Q: What part of the target does the binder cover?

A: The target is an isochorismatase-like domain-containing protein from Pseudomonadota. The modelled site is a patch of helices and neighbouring loops, where leucine, isoleucine and alanine side chains lie alongside polar and charged ones. Every structure and outcome discussed here is computed, and none is measured.

Q: The target sequence is: MKTALLVIDVQNEYFAGGKFPQENADETAQKIAAEIHRAQTDGRLVVGVRHVSPEGAALFARGSHGADLHTSVADLLSDKPLVQKAHADCFLETDLAEILTRHSIEALDICGMMTQNCVTHTALSPAAAAYRVRVLGGLCAAPSELIHQIALRALADRTAVV

The starting design, an 82-residue minibinder, is: MIEQIKKLLQKMSDEDILKVVEKVLKKSGIDDEEYKQILQFIKNFIKLNKKDKKTLANFILSFLQIFAEEDEILEIVIEQVS

Folding the sequences together gives this model.
Amino acid sequence: MKTALLVIDVQNEYFAGGKFPQENADETAQKIAAEIHRAQTDGRLVVGVRHVSPEGAALFARGSHGADLHTSVADLLSDKPLVQKAHADCFLETDLAEILTRHSIEALDICGMMTQNCVTHTALSPAAAAYRVRVLGGLCAAPSELIHQIALRALADRTAVV
Amino acid sequence: MIEQIKKLLQKMSDEDILKVVEKVLKKSGIDDEEYKQILQFIKNFIKLNKKDKKTLANFILSFLQIFAEEDEILEIVIEQVS
């Protein structure tokens, strides 16, 4: 089964010094980096996702340091397809579905930030119904462990969470 | 008691579900920022599951049980639909 690893929004806003740090962000990013290496070895397509908002926005403002990919993944994703989005759902108004179709993808492994927002909206997207979706729960982060666990429990009723 | 709560939740409006969630969260004593983030997530999850009342009810009950016991949940739910 041809599988893609989708790495959602591992960007500086969600880390120390950013405007919205996530619980365990650094530890989560290290696990994501390890998963990117595993995907390269096991033949999964790796697709990066970067959220970009208009200049002056509160989070992820175009051209800001906060909108840049975090150093944990930036080099690892530099030679991978990169999707830019302005909505929580990674499929909405992006070329993600086109990229996945071009590579004959049948299954989608999802990791990244935030568990309750972009991860959830993407996993439950109508467009995601075309794929066998798995949310890699240990490779996702939220503002707190409580929010993270609530989001994973909600996802587990609708999709695979590993 | 669980089946009674699930059946009531399946029949409730989105607004009434949110009022139950708010009441339980406020009683839990979580800080304001966590309250805001959790409530926004619940609002979004309800929108994503509008056509699947059974799945929504199962999740909402599981969510409420993080913060409250079954008899307390039933009391709050009954009060809301009265």
């Amino acid at each position: 089964m041809k599988t893609a690893l989708l790495v959602i929004d591992v960007q500086n806003e969600y880390f120390a010094g950013g405007k919205f740090p996530q619980e365990n962000a650094d530890e989560t990013a290290q696990k994501i980096a390890a998963e990117i290496h595993r995907a390269q070895t096991d033949g999964r397509l790796v697709v990066g996702v970067r959220h970009v908002s208009p200049e002056g926005a509160a989070l992820f403002a175009r051209g800001s340091h906060g909108a840049d990919l975090h150093t944990s993944v930036a080099d690892l994703l530099s030679d991978k397809p990169l999707v830019q989005k302005a909505h929580a759902d990674c499929f909405l108004e992006t070329d993600l579905a086109e990229i996945l179709t071009r590579h004959s993808i049948e299954a989608l492994d999802i990791c990244g930030m935030m568990t309750q927002n972009c991860v959830t909206h993407t996993a439950l997207s109508p467009a995601a119904a075309a794929y066998r979706v798995r949310v890699l729960g240990g490779l996702c982060a939220a503002p707190s462990e409580l929010i993270h666990q609530i989001a994973l429990r909600a996802l587990a009723d609708r999709t695979a969470v590993v | 008691m669980i089946e009674q709560i699930k059946k009531l939740l399946q029949k409730m409006s989105d607004e009434d579900i949110l009022k139950v969630v708010e009441k339980v969260l406020k009683k839990s004593g979580i800080d304001d920022e966590e309250y805001k983030q959790i409530l926004q997530f619940i609002k979004n999850f309800i929108k994503l599951n509008k056509k699947d009342k059974k799945t929504l009810a199962n999740f909402i009950l599981s969510f409420l049980q993080i913060f409250a016991e079954e008899d307390e949940i039933l009391e709050i739910v009954i009060e809301q639909v009265s």

What is each variant compared with?

A: With the template, meaning the best design so far. At first that is the starting design, which the predictions cannot place reliably on the target.

Q: Does tyrosine in place of Gln37, in the binder's third helix, loosen its predicted hold on the target?

A: Gln37 has no dependable contacts to compare against. Yes, the predicted hold is reduced. Tyrosine replaces a flexible amide with a bulky ring, but the variant has no settled position either, so contacts cannot explain the loss.

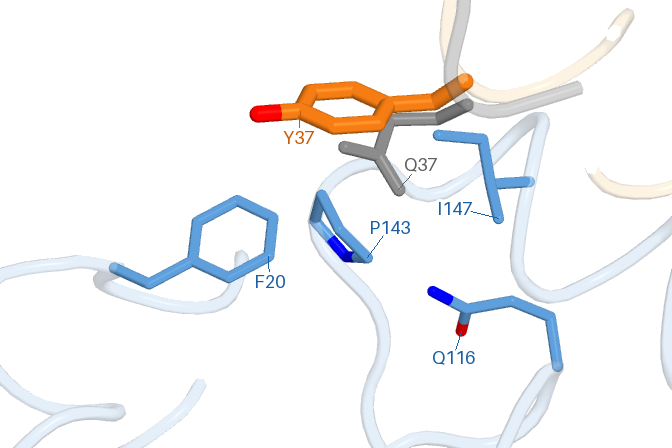
Tyrosine in place of binder Gln37 near target Phe20, Gln116, Pro143 and Ile147, with the old side chain gray, the new one orange and target residues blue. Dashes in these pictures mark polar contacts in a single prediction; the description keeps to bonds found in a majority of the models.

Q: Is arginine in place of Leu48, further along that helix, expected to increase affinity?

A: The leucine's partners are unknown too. No, a decrease is expected. A hydrophobic side chain becomes long and positively charged, but the binder's placement stays uncertain, and so does the cause.

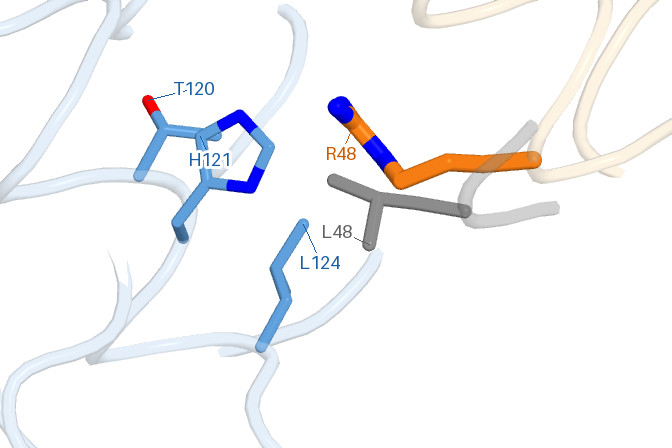
Arginine in place of binder Leu48, with target Thr120, His121 and Leu124.

Q: Estimate what valine in place of both Phe59 and Ile66, in the binder's fourth helix, does to binding.

A: Neither original residue can be assigned a partner. The pair likely impairs binding. Both mutations remove hydrophobic bulk, and valine is a modest helix former, but there is no trustworthy interface to inspect and neither can be blamed alone.

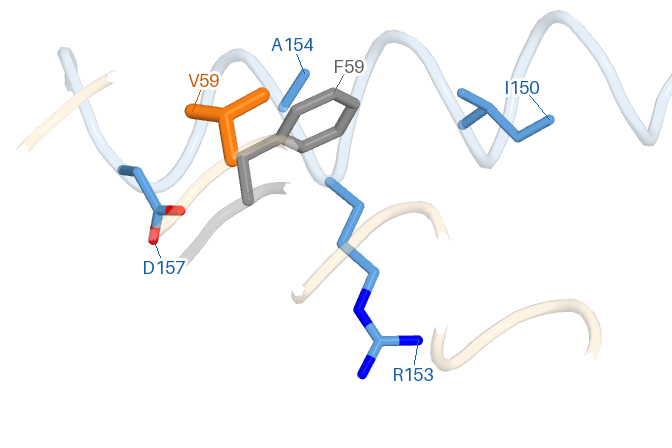
Valine in place of binder Phe59, with target Ile150, Arg153, Ala154 and Asp157.

Q: Does alanine in place of Phe45, in the binder's third helix, impair predicted binding?

A: What the ring touches is unresolved. Yes, binding is predicted to suffer. The variant has no clear docking position, so it is only a guess that cutting the ring back to a methyl group removes useful packing.

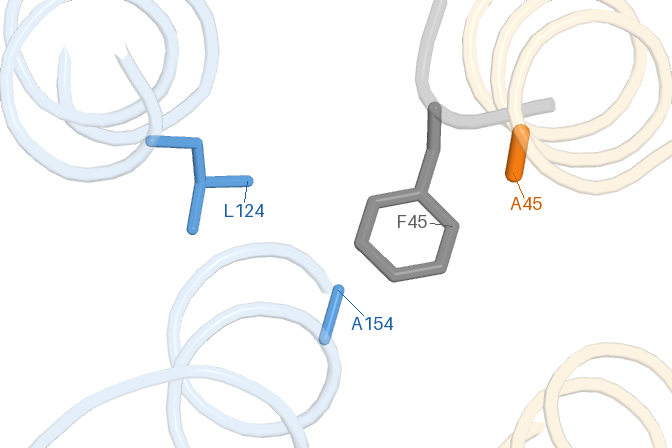
Alanine in place of binder Phe45, with target Leu124 and Ala154.

Q: Would tyrosine in place of Glu34, early in the same helix, be worth keeping?

A: The glutamate has no established contacts. No, predicted binding declines. A negative charge gives way to an aromatic ring, but the modelled complex is too uncertain to show why that matters.

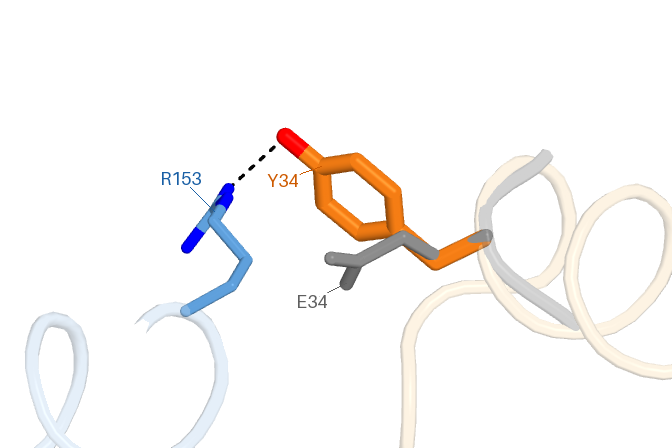
Tyrosine in place of binder Glu34, with target Arg153 and the old binder laid onto the new pose.

Q: Does tryptophan in place of Phe41, midway along that helix, weaken the modelled hold?

A: Phe41's surroundings on the target are undetermined. Yes, the modelled hold weakens. The larger double ring may be harder to accommodate, though no reliable arrangement emerges to confirm it.

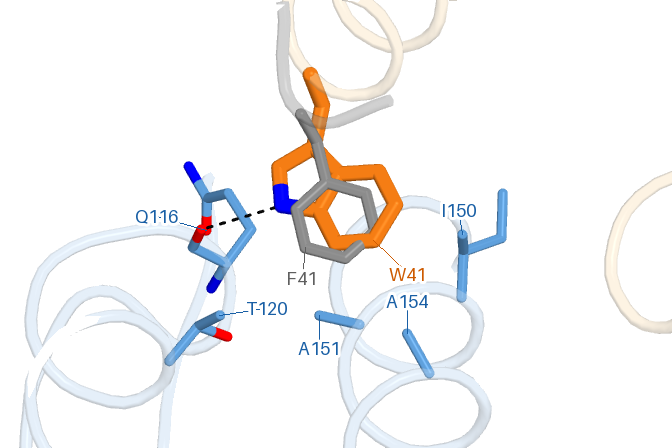
Tryptophan in place of binder Phe41, with target Gln116, Thr120, Ile150, Ala151 and Ala154.

Q: Is glutamine in place of Asn44, a turn further on, expected to raise affinity?

A: Asn44 has no definite partner. No, essentially no change is expected, and the placement remains unclear. Glutamine keeps the amide and adds just one carbon, which may be why it matters so little. The mutation is not carried forward.

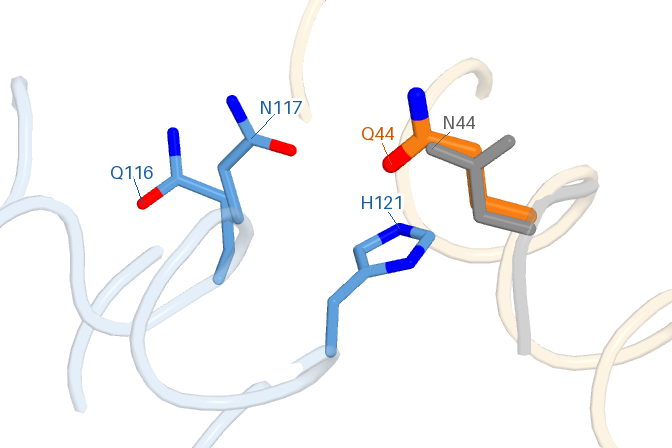
Glutamine in place of binder Asn44, with target Gln116, Asn117 and His121.

Q: What is your estimate for tyrosine in place of Phe67, in the binder's fourth helix?

A: This ring's contacts cannot be read either. The mutation likely impairs binding. An added hydroxyl can be costly if buried without a partner, but no dependable structure shows that here. The starting design is still the template.

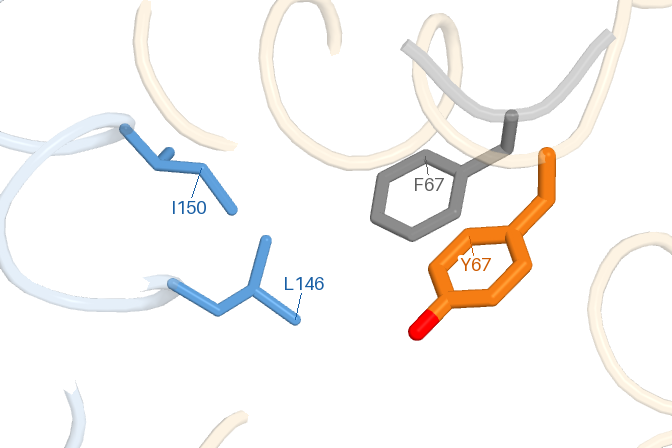
Tyrosine in place of binder Phe67, with target Leu146 and Ile150.

Q: Take histidine in place of Asp52, in the loop between the binder's third and fourth helices, with glutamate in place of Lys54, early in the fourth. Do they impair predicted binding?

A: Neither old residue has known contacts. No, predicted binding improves greatly, and the binder now takes a well-defined position. His52 rests against target Arg158, while Glu54 makes no lasting contact with the target. The histidine's packing may help, and glutamate may stabilize the start of its helix, where negative charge is generally favorable. Their shares cannot be separated, and both enter the template.

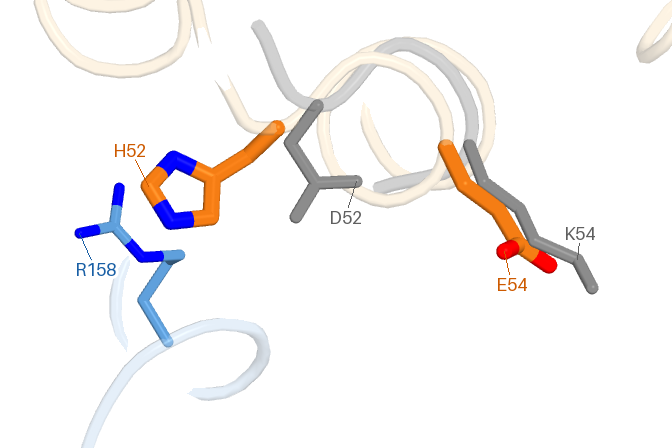
Histidine in place of binder Asp52 and glutamate in place of binder Lys54, with target Arg158.

Q: Would aspartate in place of Glu34, together with tyrosine in place of Phe63 in the binder's fourth helix, be worth adopting?

A: In the template, Glu34 hydrogen-bonds to target Ser144 and lies against Leu146, while Phe63 presses on target Ile150. No, predicted binding declines sharply, and the binder loses its defined position. Aspartate may be too short to reach the serine, or the tyrosine hydroxyl may sit poorly in a hydrophobic spot. Either or both could be responsible.

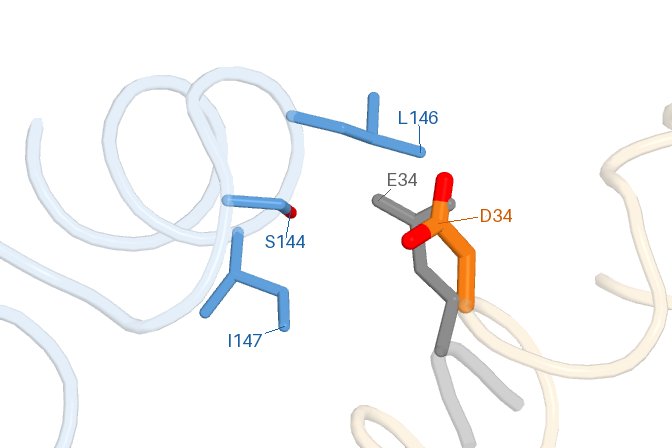
Aspartate in place of binder Glu34, with target Ser144, Leu146 and Ile147.

Q: Does arginine in place of binder Phe63, with no other mutation, reduce the predicted hold?

A: This replaces the same ring on target Ile150. Yes, the predicted hold is much reduced, and no reliable placement survives. A charged side chain is probably a poor substitute in that nonpolar contact. The tyrosine variant also adds polarity here, which fits that reading without proving it.

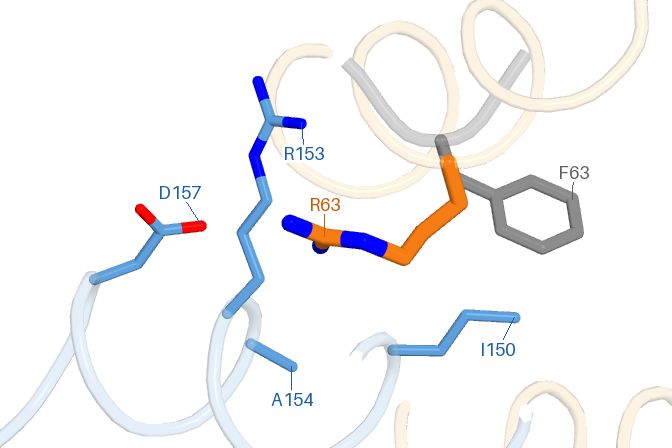
Arginine in place of binder Phe63, with target Ile150, Arg153, Ala154 and Asp157.

Q: Is isoleucine in place of Gln37, in the binder's third helix, expected to increase affinity?

A: In the current template, Gln37 only grazes target Phe20, Gln116, Pro143 and Ile147. Yes, an increase is expected. Ile37 nestles against target Gln116, Pro143 and Ile147, and binder Glu34 gains contact with Ile147 too. A compact hydrophobic side chain probably fits this partly nonpolar spot better than an amide. The earlier tyrosine may be too bulky, although its template differs. Ile37 is carried forward.

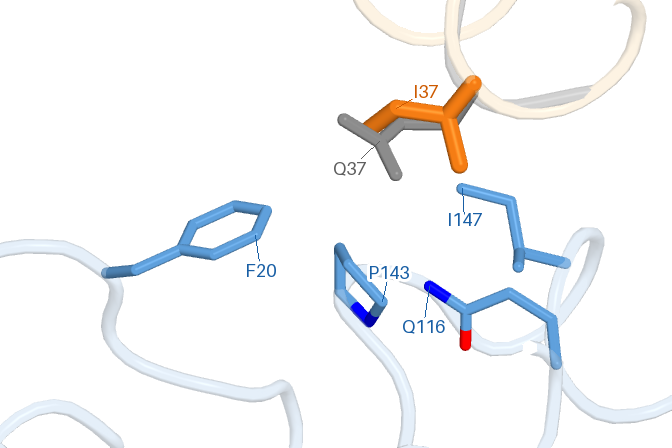
Isoleucine in place of binder Gln37, with target Phe20, Gln116, Pro143 and Ile147.

Q: Estimate whether methionine in place of Asn49, late in that helix, improves, impairs or maintains binding.

A: Asn49 forms a hydrogen bond with target Arg158. The mutation likely improves binding. Met49 lies against the arginine instead, and binder Leu48 also loses its backbone hydrogen bond to it. In exchange, binder His52 gains a hydrogen bond to Arg158, and binder Asn58 gains one to target Asp157. Methionine may suit the arginine's nonpolar stem while leaving its tip available to the histidine. Met49 joins the template.

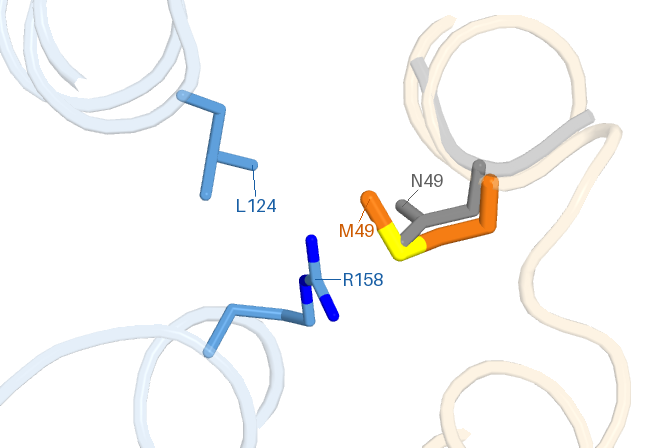
Methionine in place of binder Asn49, with target Leu124 and Arg158.

Q: Does glutamate in place of Met49, with tyrosine in place of Ser62 in the binder's fourth helix, impair predicted binding?

A: Met49 leans on target Arg158, and Ser62 hydrogen-bonds to target Arg153, including through the backbone. Yes, predicted binding is impaired, even though Glu49 keeps the packing and forms a salt bridge with Arg158. Tyr62 merely rests against Arg153, and the hydrogen bonds from binder His52 and Asn58 disappear. Binder Ile66 shifts from target Arg153 to Ile150, and binder Thr55 picks up target Asp157. The lost hydrogen bonds plausibly outweigh the salt bridge, but neither mutation is isolated. The template stays as it is.

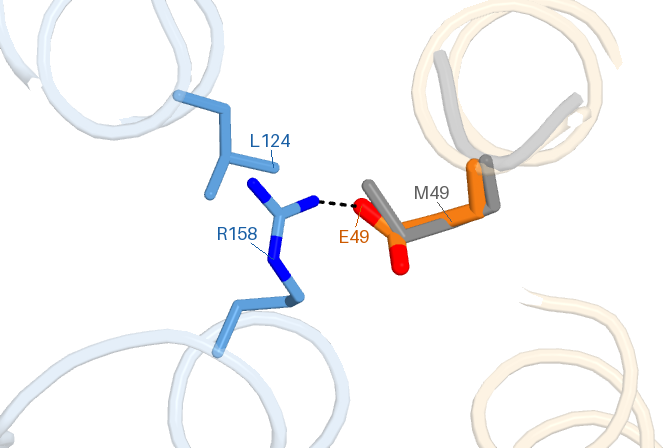
Glutamate in place of binder Met49, with target Leu124 and Arg158.

Q: Would threonine in place of Glu34 and proline in place of Ile37, both in the binder's third helix, be worth keeping?

A: Glu34 hydrogen-bonds to target Ser144 and touches Leu146 and Ile147, while Ile37 sits against target Gln116, Pro143 and Ile147. No, predicted binding falls steeply, and the binder no longer docks in a definite way. Proline lacks the backbone hydrogen a helix relies on, and threonine has less reach than glutamate, so either could disrupt this stretch.

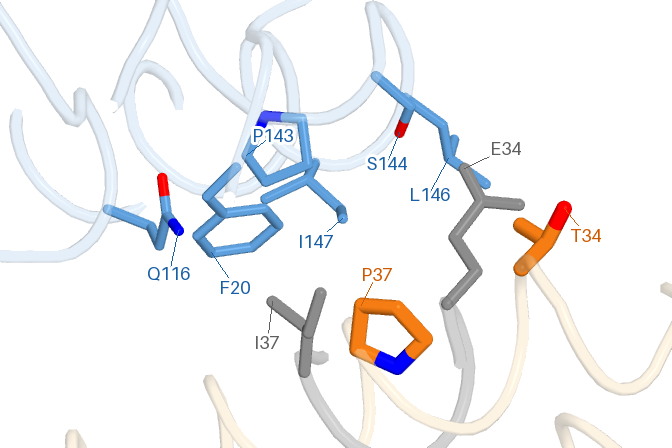
Proline in place of binder Ile37 and threonine in place of binder Glu34, with target Phe20, Gln116, Pro143, Ser144, Leu146 and Ile147.

Q: Which design comes out best overall?

A: The one carrying Ile37, Met49, His52 and Glu54, which is predicted to bind far better than the start. Its sequence is: MIEQIKKLLQKMSDEDILKVVEKVLKKSGIDDEEYKIILQFIKNFIKLMKKHKETLANFILSFLQIFAEEDEILEIVIEQVS

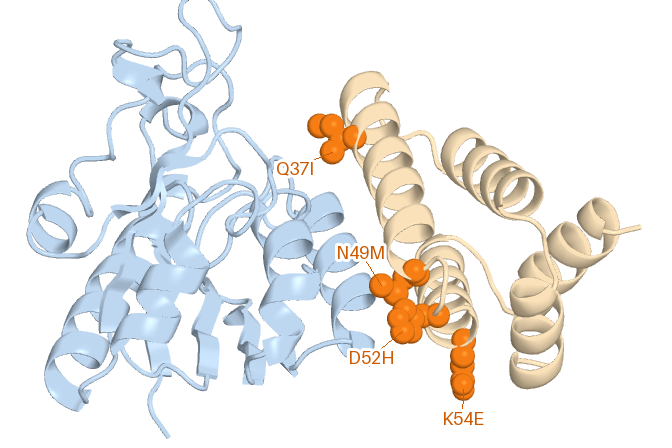
The whole final complex, with the target pale blue, the binder pale orange and the side chains that differ from the start as orange spheres.

Q: What does this target want from a binder?

A: The predictions favor two helices presenting a hydrophobic centre with polar contacts at its edges. Binder Ile38, Phe41, Phe59 and Phe63 gather around target Ile150. Binder Phe45 covers target Leu124 and Ala154, and binder Phe67 meets target Leu146.

At one edge, they favor a compact hydrophobic residue at binder position 37, with Glu34 reaching target Ser144. At the other, they favor methionine at binder position 49 against target Arg158, alongside His52, whose benefit is seen only together with Glu54. Small polar binder residues, Asn58 and Ser62, supply hydrogen bonds to target Asp157 and Arg153 respectively.

The predictions argue most directly against arginine at binder position 63. Paired mutations also caution against shortening Glu34, putting proline in the third helix, or trading hydrogen bonds for a salt bridge. Shrinking or enlarging the interface phenylalanines is disfavored as well, though that evidence comes from designs whose placement is uncertain.